# Shaping a minibinder against elongation factor P

The target was elongation factor P: MRLLLPAAMILLAAWPAEAQRGGPHDGTYVGHRVQECRRSGRSGAQLLTAEVHGATMTIPGFPGDRPMEASIDAGGAVRMPRLGTFGEGTGQIFEGPNNARRFTGSHPGRNDCQLTYDLLRRSPGRR

The starting minibinder was: SYVFKTVDEARAFLQKAVAEAKANGGKYSPETAALLKKLIPLYRKFIAEAEKQGQDKKYLKQVKEVVDALEKGEDLSNEDVELLVVFYGAILLN

Predicted structure:
């Protein structure tokens, strides 16, 4: 019955060295996605955590939808698949001092609406 | 209802507050402390509302920790300030 050790080993495997050897944009990005419409303005923000591993950013979908997988090119340009009634999106990962990363992007929609993103990469373990 | 009308105003204030705390052993000027008495409850209100809605727990945990550090006058990094600024942007959208 002493399989708590295997569970502990599984938890230790949750820090794979392979995740740390990914691309220059790897990490956990936090922030929000908001709908912006010319006629009705901005609606309430959805708070998000997205994950970057190598050339892929995994971004939560709308409730009930699968996460979307966006591609990242060498320059940090991001292409996103369609989301709900919003078309394919584009964005950019910006570099800043002290290895900072910020993602902004958008999907176009109908009726002069778009979804927009503002996500900040967080360093683990501060505090 | 809101303390600042823009994220740029919030950033400027937070940068000033962090500089004051750093220079004065974690203490704020009376003017800065008065605005923090309005700003910190605003952050906490929106954190609580977001938790009630089932919003992203990882992000909310980080915001809570930085808000607590701000209240205590602890040294905040530029990354911590930007976390609060991005979250303030979400506050303004409600």
């Amino acid at each position: 019955m002493r399989l708590l050790l295997p569970a502990a080993m599984i938890l230790l495997a949750a820090w794979p060295a392979e995740a740390q050897r990914g691309g220059p944009h790897d990490g956990t990005y936090v922030g929000h996605r908001v709908q912006e419409c010319r006629r009705s303005g901005r609606s309430g923000a959805q708070l998000l955590t997205a994950e970057v591993h190598g050339a892929t950013m995994t971004i939560p979908g709308f409730p009930g939808d699968r996460p979307m997988e966006a591609s990242i090119d060498a320059g940090g340009a991001v292409r996103m698949p369609r989301l709900g009634t919003f078309g394919e999106g584009t964005g950019q990962i910006f570099e800043g001092p002290n290895n900072a990363r910020r993602f902004t992007g958008s999907h176009p929609g109908r009726n002069d609406c778009q979804l927009t993103y503002d996500l900040l990469r967080r360093s683990p373990g501060r505090r | 209802s809101y303390v600042f009308k823009t994220v740029d105003e919030a950033r400027a204030f937070l940068q000033k507050a962090v500089a004051e705390a750093k220079a004065n052993g974690g203490k704020y000027s009376p003017e800065t402390a008065a605005l923090l008495k309005k700003l910190i409850p605003l952050y906490r209100k929106f954190i609580a509302e977001a938790e009630k809605q089932g919003q992203d727990k990882k992000y909310l945990k980080q915001v809570k920790e930085v808000v607590d550090a701000l209240e205590k006058g602890e040294d905040l990094s530029n990354e911590d300030v930007e976390l609060l600024v991005v979250f303030y942007g979400a506050i303004l959208l409600n």

The structures and binding effects described here may be plausible, but all were computed rather than measured.

## Helix 3 and the loop before it

In the Y59L and D80Y variant of the binder, predicted recognition of the target was far poorer than in the starting design. Binder Y59 had rested against target V30, G31 and L47, while binder D80, on helix 4, had formed a salt bridge with target R122. The candidate gave up both that ring and that charge, and could not be placed reliably on the target.

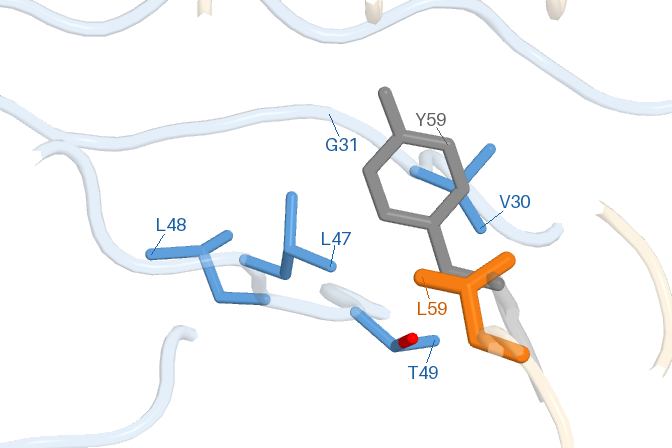
Y59L beside target V30, G31 and L47, with the old side chain in gray, the new one in orange and target residues in blue. Each close-up shows one of several predicted models, with close polar atoms joined by dashes; the discussion ignores those that don't recur across predictions.

For Q55L with L60Y, the call was far worse predicted binding. Both original residues had touched target L47, and binder Q55 had also hydrogen bonded to its backbone. No dependable complex emerged. Leucine lacks glutamine's polar group and tyrosine needs more room than leucine, so either mutation could have disturbed the fit.

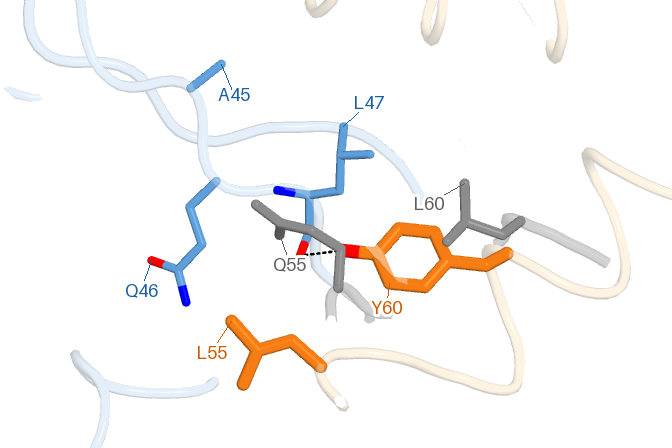
Q55L and L60Y beside target A45, Q46 and L47.

## Helix 4 and the surrounding scaffold

Modeling suggested that E82F with L93E greatly loosened binding relative to the current lead, still the starting design. On helix 4, binder E82 had only grazed target L120, while binder L93 had leaned on target V34 and R42. The candidate's position was uncertain, but putting a charge against a valine may have been costly.

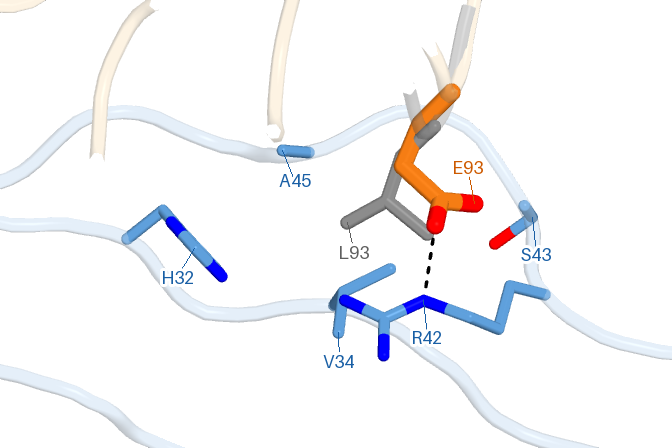
L93E near target H32, V34 and R42.

With I47L and L76V in place, the target was predicted to be engaged worse than by the current lead. Neither binder position, in helix 2 and a loop respectively, had a steady target contact before or after. Yet binder D56 lost contacts with target L48 and T49, hinting that changes in the scaffold had carried through to the interface.

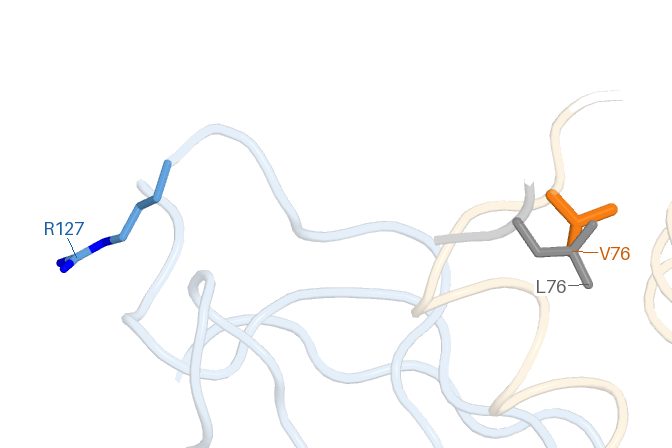
L76V with target R127.

With E79Y, L83Q and V86H, the binder was predicted to hold the target far less firmly. Binder E79 had made a salt bridge to target R122 and hydrogen bonds to target S123. Binder L83 had lain against the same arginine, and the backbone of binder V86 had hydrogen bonded to target H32. These helix 4 mutations left no convincing complex, and their effects could not be separated.

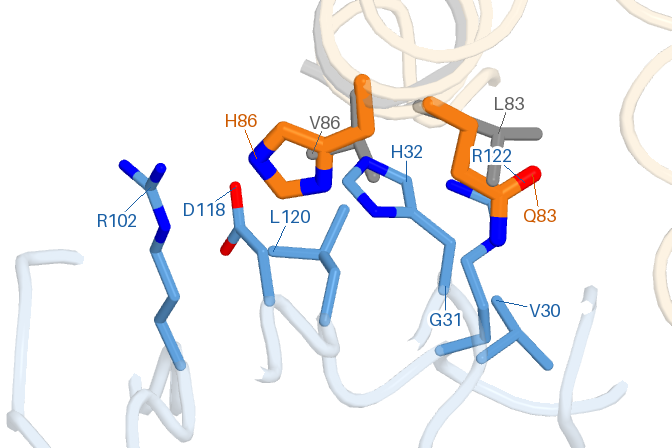
V86H and L83Q, laid onto the earlier design's pose, near target H32, L120 and R122.

## Around target L47 and along the rim

The combination of A50V, Q55M and A69D was worth a look because it sharply impaired predicted binding. Binder V50, on helix 2, made fuller contact with target L47 than alanine had, and binder D69, on helix 3, gained salt bridges to target R126 and R127. However, binder M55 lost glutamine's hold on target L47, and binder D56 lost its hydrogen bonds to target T49. The losses in the loop may have outweighed the new contacts.

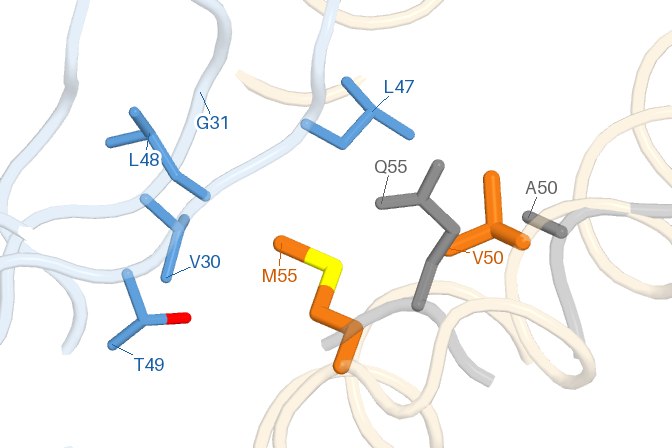
Q55M and A50V near target V30, L47 and L48, with the old binder laid onto the new pose.

In the V66N and F87M variant, computed recognition was far poorer. Binder V66 had only brushed target R122, as binder F87 had target L47, and the candidate had no trustworthy placement. Such light contacts explained little, although these hydrophobic residues may have supported helices 3 and 4.

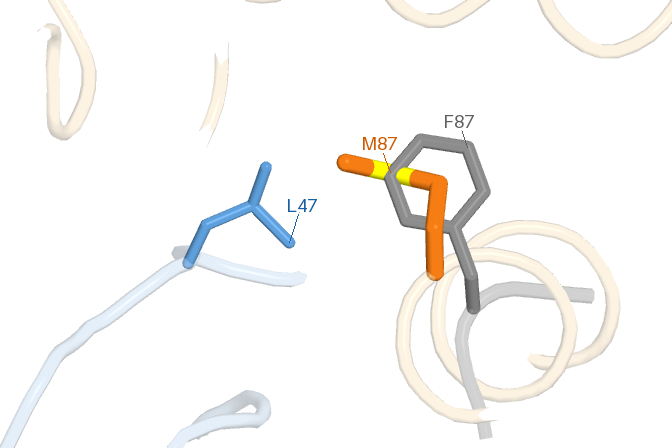
F87M beside target L47.

For L92R, the call was no real difference in predicted binding. This helix 4 position made no lasting target contact as leucine or arginine, which probably explained its tolerance. The mutation was not kept.

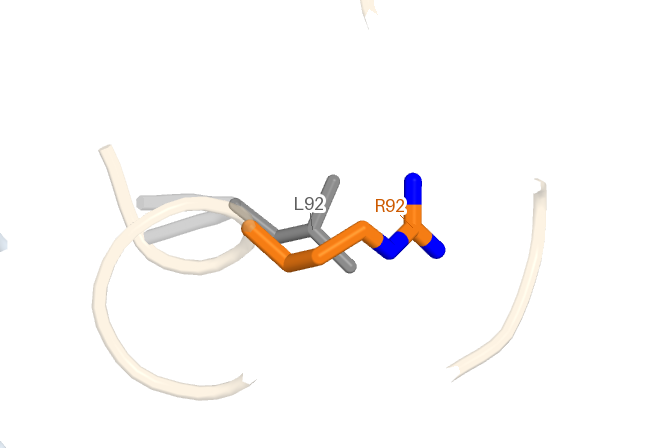
L92R, with no target residue close enough to draw.

The modeled complex suggested that A48K with D56I tightened binding relative to the current lead. Binder position 48, on helix 2, had no steady target contact either way. In the loop, binder I56 still lay against target L47 and L48 but gave up aspartate's hydrogen bonds to target T49, and binder Q55 and L60 lost their contacts with target L47.

Isoleucine may have suited the two leucines, but the contacts did not clearly explain the gain, and neither mutation was tried alone. Both were carried forward in the new lead.

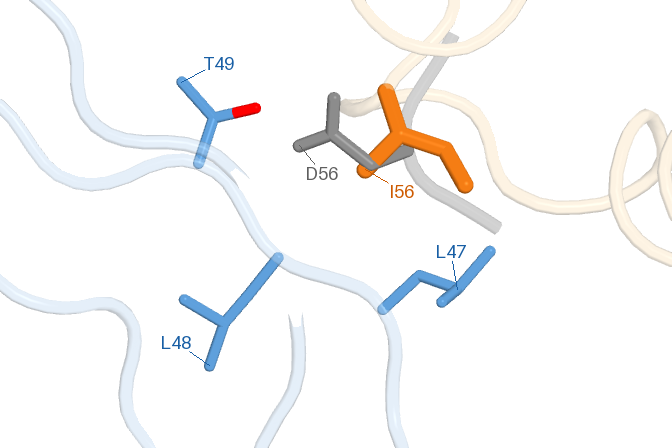
D56I beside target L47, L48 and T49.

With Y59V in place, modeled engagement of the target was far worse than with the current lead. Tyrosine had spanned target V30, G31 and L47, whereas valine reached target V30 and T49. Binder Q62 also stopped resting on target R122. This single mutation suggested that a small branched side chain could not cover the surface that the aromatic ring had.

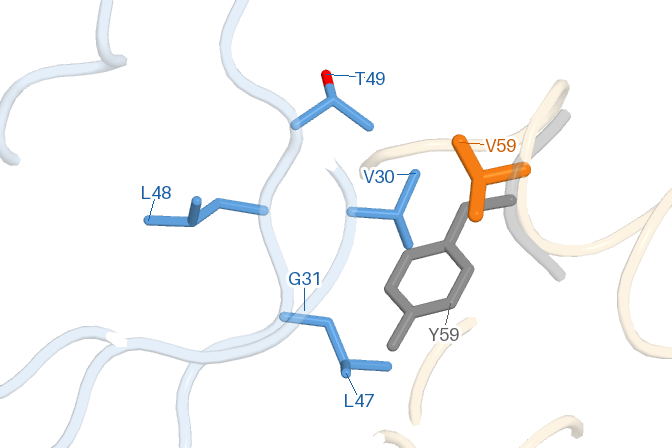
Y59V beside target V30, G31, L47 and T49.

## Facing target R122 and H32

With E79Y and A90N, the binder was expected to hold the target far less firmly. Binder E79 had paired with target R122 and S123, and binder A90 had sat against target H32. No reliable arrangement was found. Both candidates carrying E79Y had fared badly, but each included other mutations, so the tyrosine could not take sole blame.

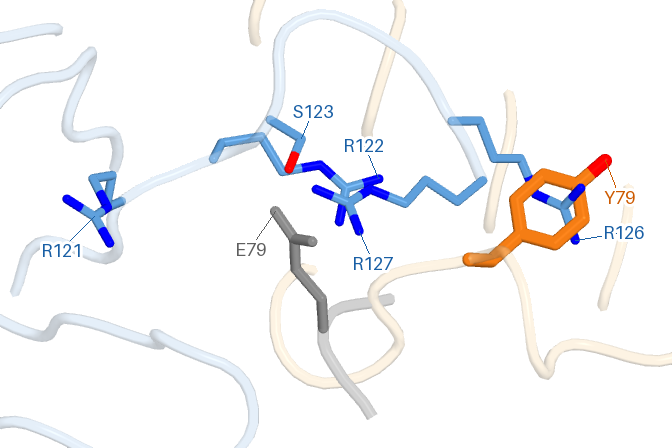
E79Y, laid onto the earlier design's pose, near target R122, S123 and R126.

The combination of Q62E, A90P and N94Q deserved a look because it severely impaired predicted binding. On helix 3, binder E62 formed a salt bridge with target R122 but lost glutamine's hydrogen bond to the backbone of target S123. Binder P90 touched target A45 and L47 as well as H32, while binder Q94 lost asparagine's faint contact with target G44 and A45. Proline cannot donate a backbone hydrogen bond, so strain in helix 4 was one plausible cause.

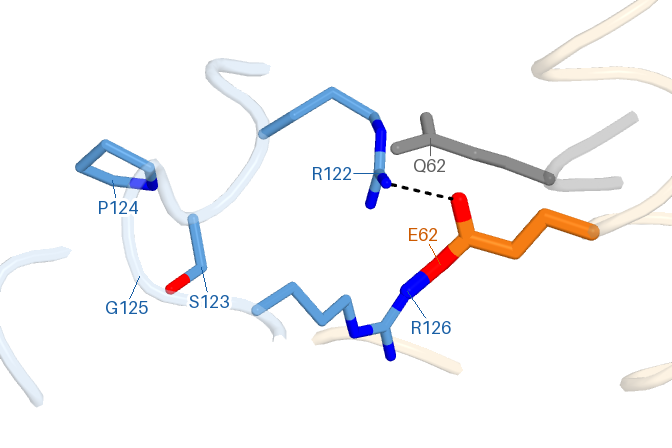
Q62E beside target R122, S123 and P124.

In the Q62M variant, predicted recognition was better. Glutamine had touched target R122 and hydrogen bonded to the backbone of target S123, whereas methionine lay along target R122, S123 and P124. Binder A69 also reached target R126, although binder E79 lost contacts, including its salt bridge. A flexible, nonpolar side chain apparently fitted this target loop well, since even arginine offers a hydrocarbon stretch to lean on. Q62M joined A48K and D56I in the current lead.

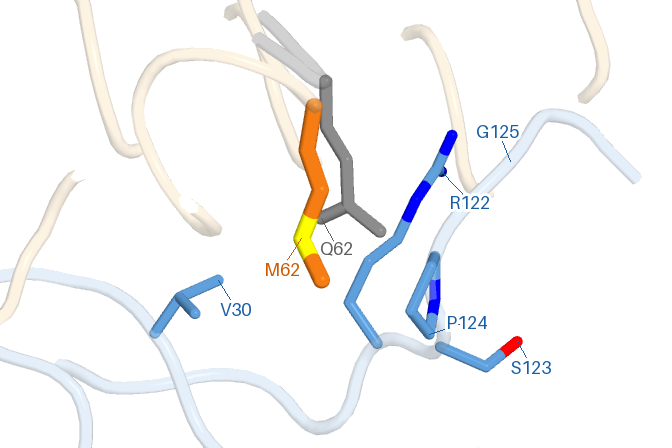
Q62M beside target V30, R122, S123 and P124.

For Y59E, E79D and D80T together, the call was far worse predicted binding. The binder shifted, and its E59 hydrogen bonded to target T49 instead of covering target V30 and G31. Binder D79 gained a salt bridge to target R122, but binder T80 lost those that aspartate had made to target R122 and R126. Binder I56 also left target L47 and L48. The result fitted a need for the ring at binder position 59 without isolating it.

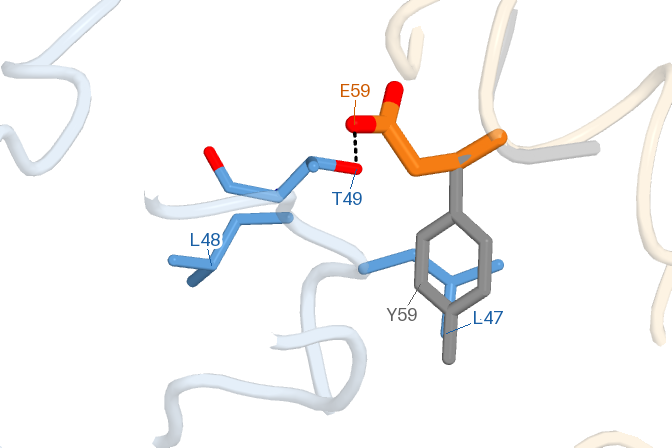
Y59E near target L47, L48 and T49, with the old binder laid onto the new pose.

## The target's strands and the binder's helix 2

The modeled complex suggested that L42A, I56D and V86L together tightened binding relative to the current lead. Where binder V86 had touched target L120, the longer leucine also reached target G31, D118 and L119. Restoring binder D56 brought back the hydrogen bonds to target T49, and binder Q55 and L60 returned to target L47. Binder position 42, on helix 2, stayed off the interface.

Some contacts went, including those of binder M62 with target P124 and binder A69 with target R126. Broader coverage of the strands may have outweighed them, though no single mutation could be credited. All three were carried forward.

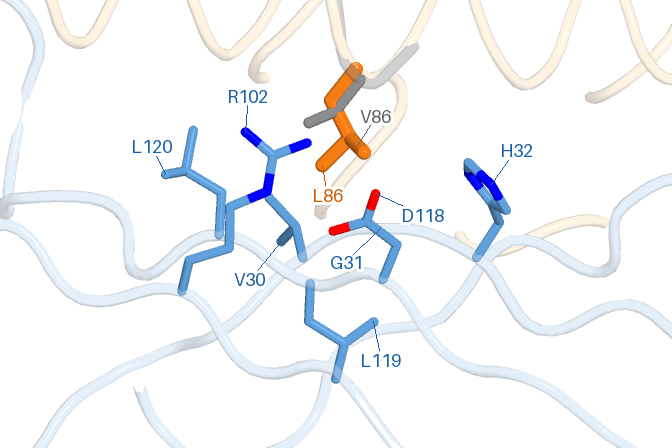
V86L beside target G31, D118, L119 and L120.

With S1G, A42E and I47R in place, the target was predicted to be engaged about as well as by the current lead. None of these binder positions, at the N terminus and in helix 2, had a steady target contact before or after. Binder L93 lost contact with target H32, V34 and A45 at no evident net cost. The mutations were not kept.

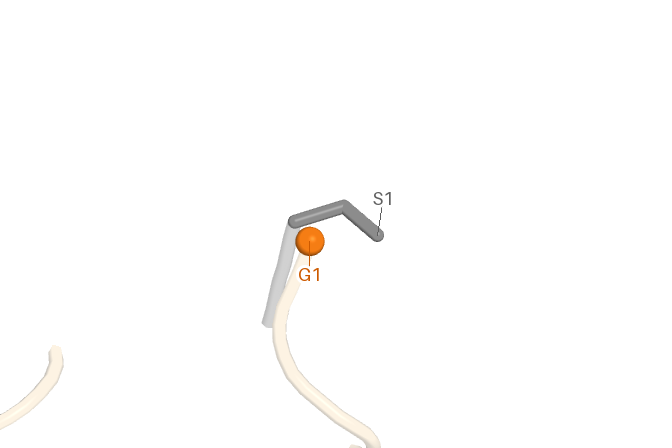
S1G, with no target residue near enough to show.

With D56G and L60F, the binder held the target less firmly in the prediction. Glycine lost aspartate's hydrogen bonds to target T49 and only skimmed that strand, while phenylalanine made less contact with target L47 than leucine had. Binder Q55 traded target L47 for a hydrogen bond to target Q46. A more flexible loop or an ill-fitting ring could have been responsible, and the current lead stood.

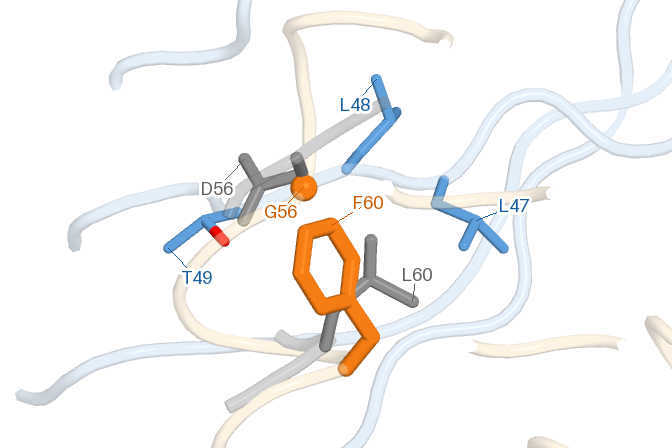
D56G and L60F beside target L47, L48 and T49.

P41A was worth a look because it hardly moved predicted binding. Neither proline nor alanine at this helix 2 position made steady contact with the target. New contacts elsewhere, with target P97 and N98, brought no clear benefit, and the mutation was not kept.

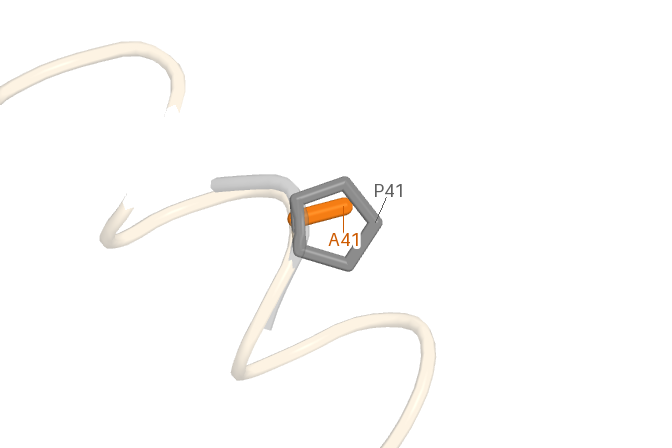
P41A, with no target residue close enough to draw.

## What this target wants from a binder

The best design overall came from the L42A, I56D and V86L candidate. It differed from the start by L42A, A48K, Q62M and V86L, had a confidently modeled interface, and was predicted to bind far better.

Its sequence was: SYVFKTVDEARAFLQKAVAEAKANGGKYSPETAALLKKLIPAYRKFIKEAEKQGQDKKYLKMVKEVVDALEKGEDLSNEDVELLVLFYGAILLN

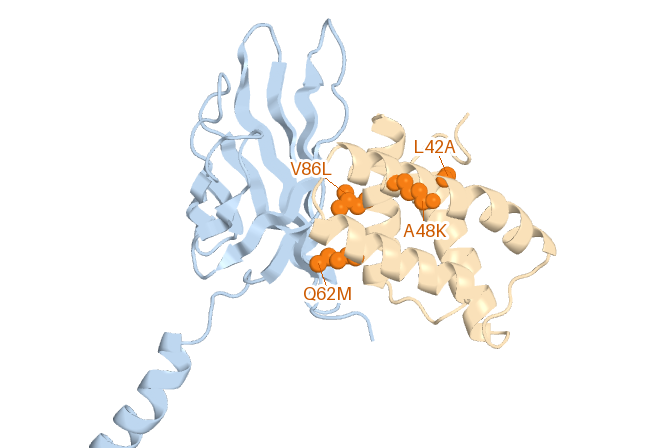
The whole final complex, with the target in pale blue, the binder in pale orange and side chains that differ from the start as orange spheres.

The predictions favored broad hydrophobic coverage of the target's strands. The clearest case was binder Y59, whose ring covered target V30, G31 and L47. The best design extended that coverage with binder L60 on target L47, binder L86 across target D118 to L120, and binder A90 and L93 near target H32. Binder Q55 and D56 supplied hydrogen bonds along target L47 to T49, although isoleucine at binder position 56 also appeared in an improved candidate.

At the target's arginine-rich loop, the predictions favored methionine at binder position 62, the only gain traced to a single mutation. Acidic binder residues E74, E79 and D80 complemented target R122 and R126, though their individual contributions were not tested.

The predictions argued most directly against shrinking binder Y59. With less certainty, because the mutations came in groups, they also argued against aromatics at binder positions 60, 79 and 80, glycine at 56, proline at 90, and polar replacements for the hydrophobic residues facing the target. Positions away from the interface were often, but not always, tolerant, and new salt bridges did not guarantee better predicted binding.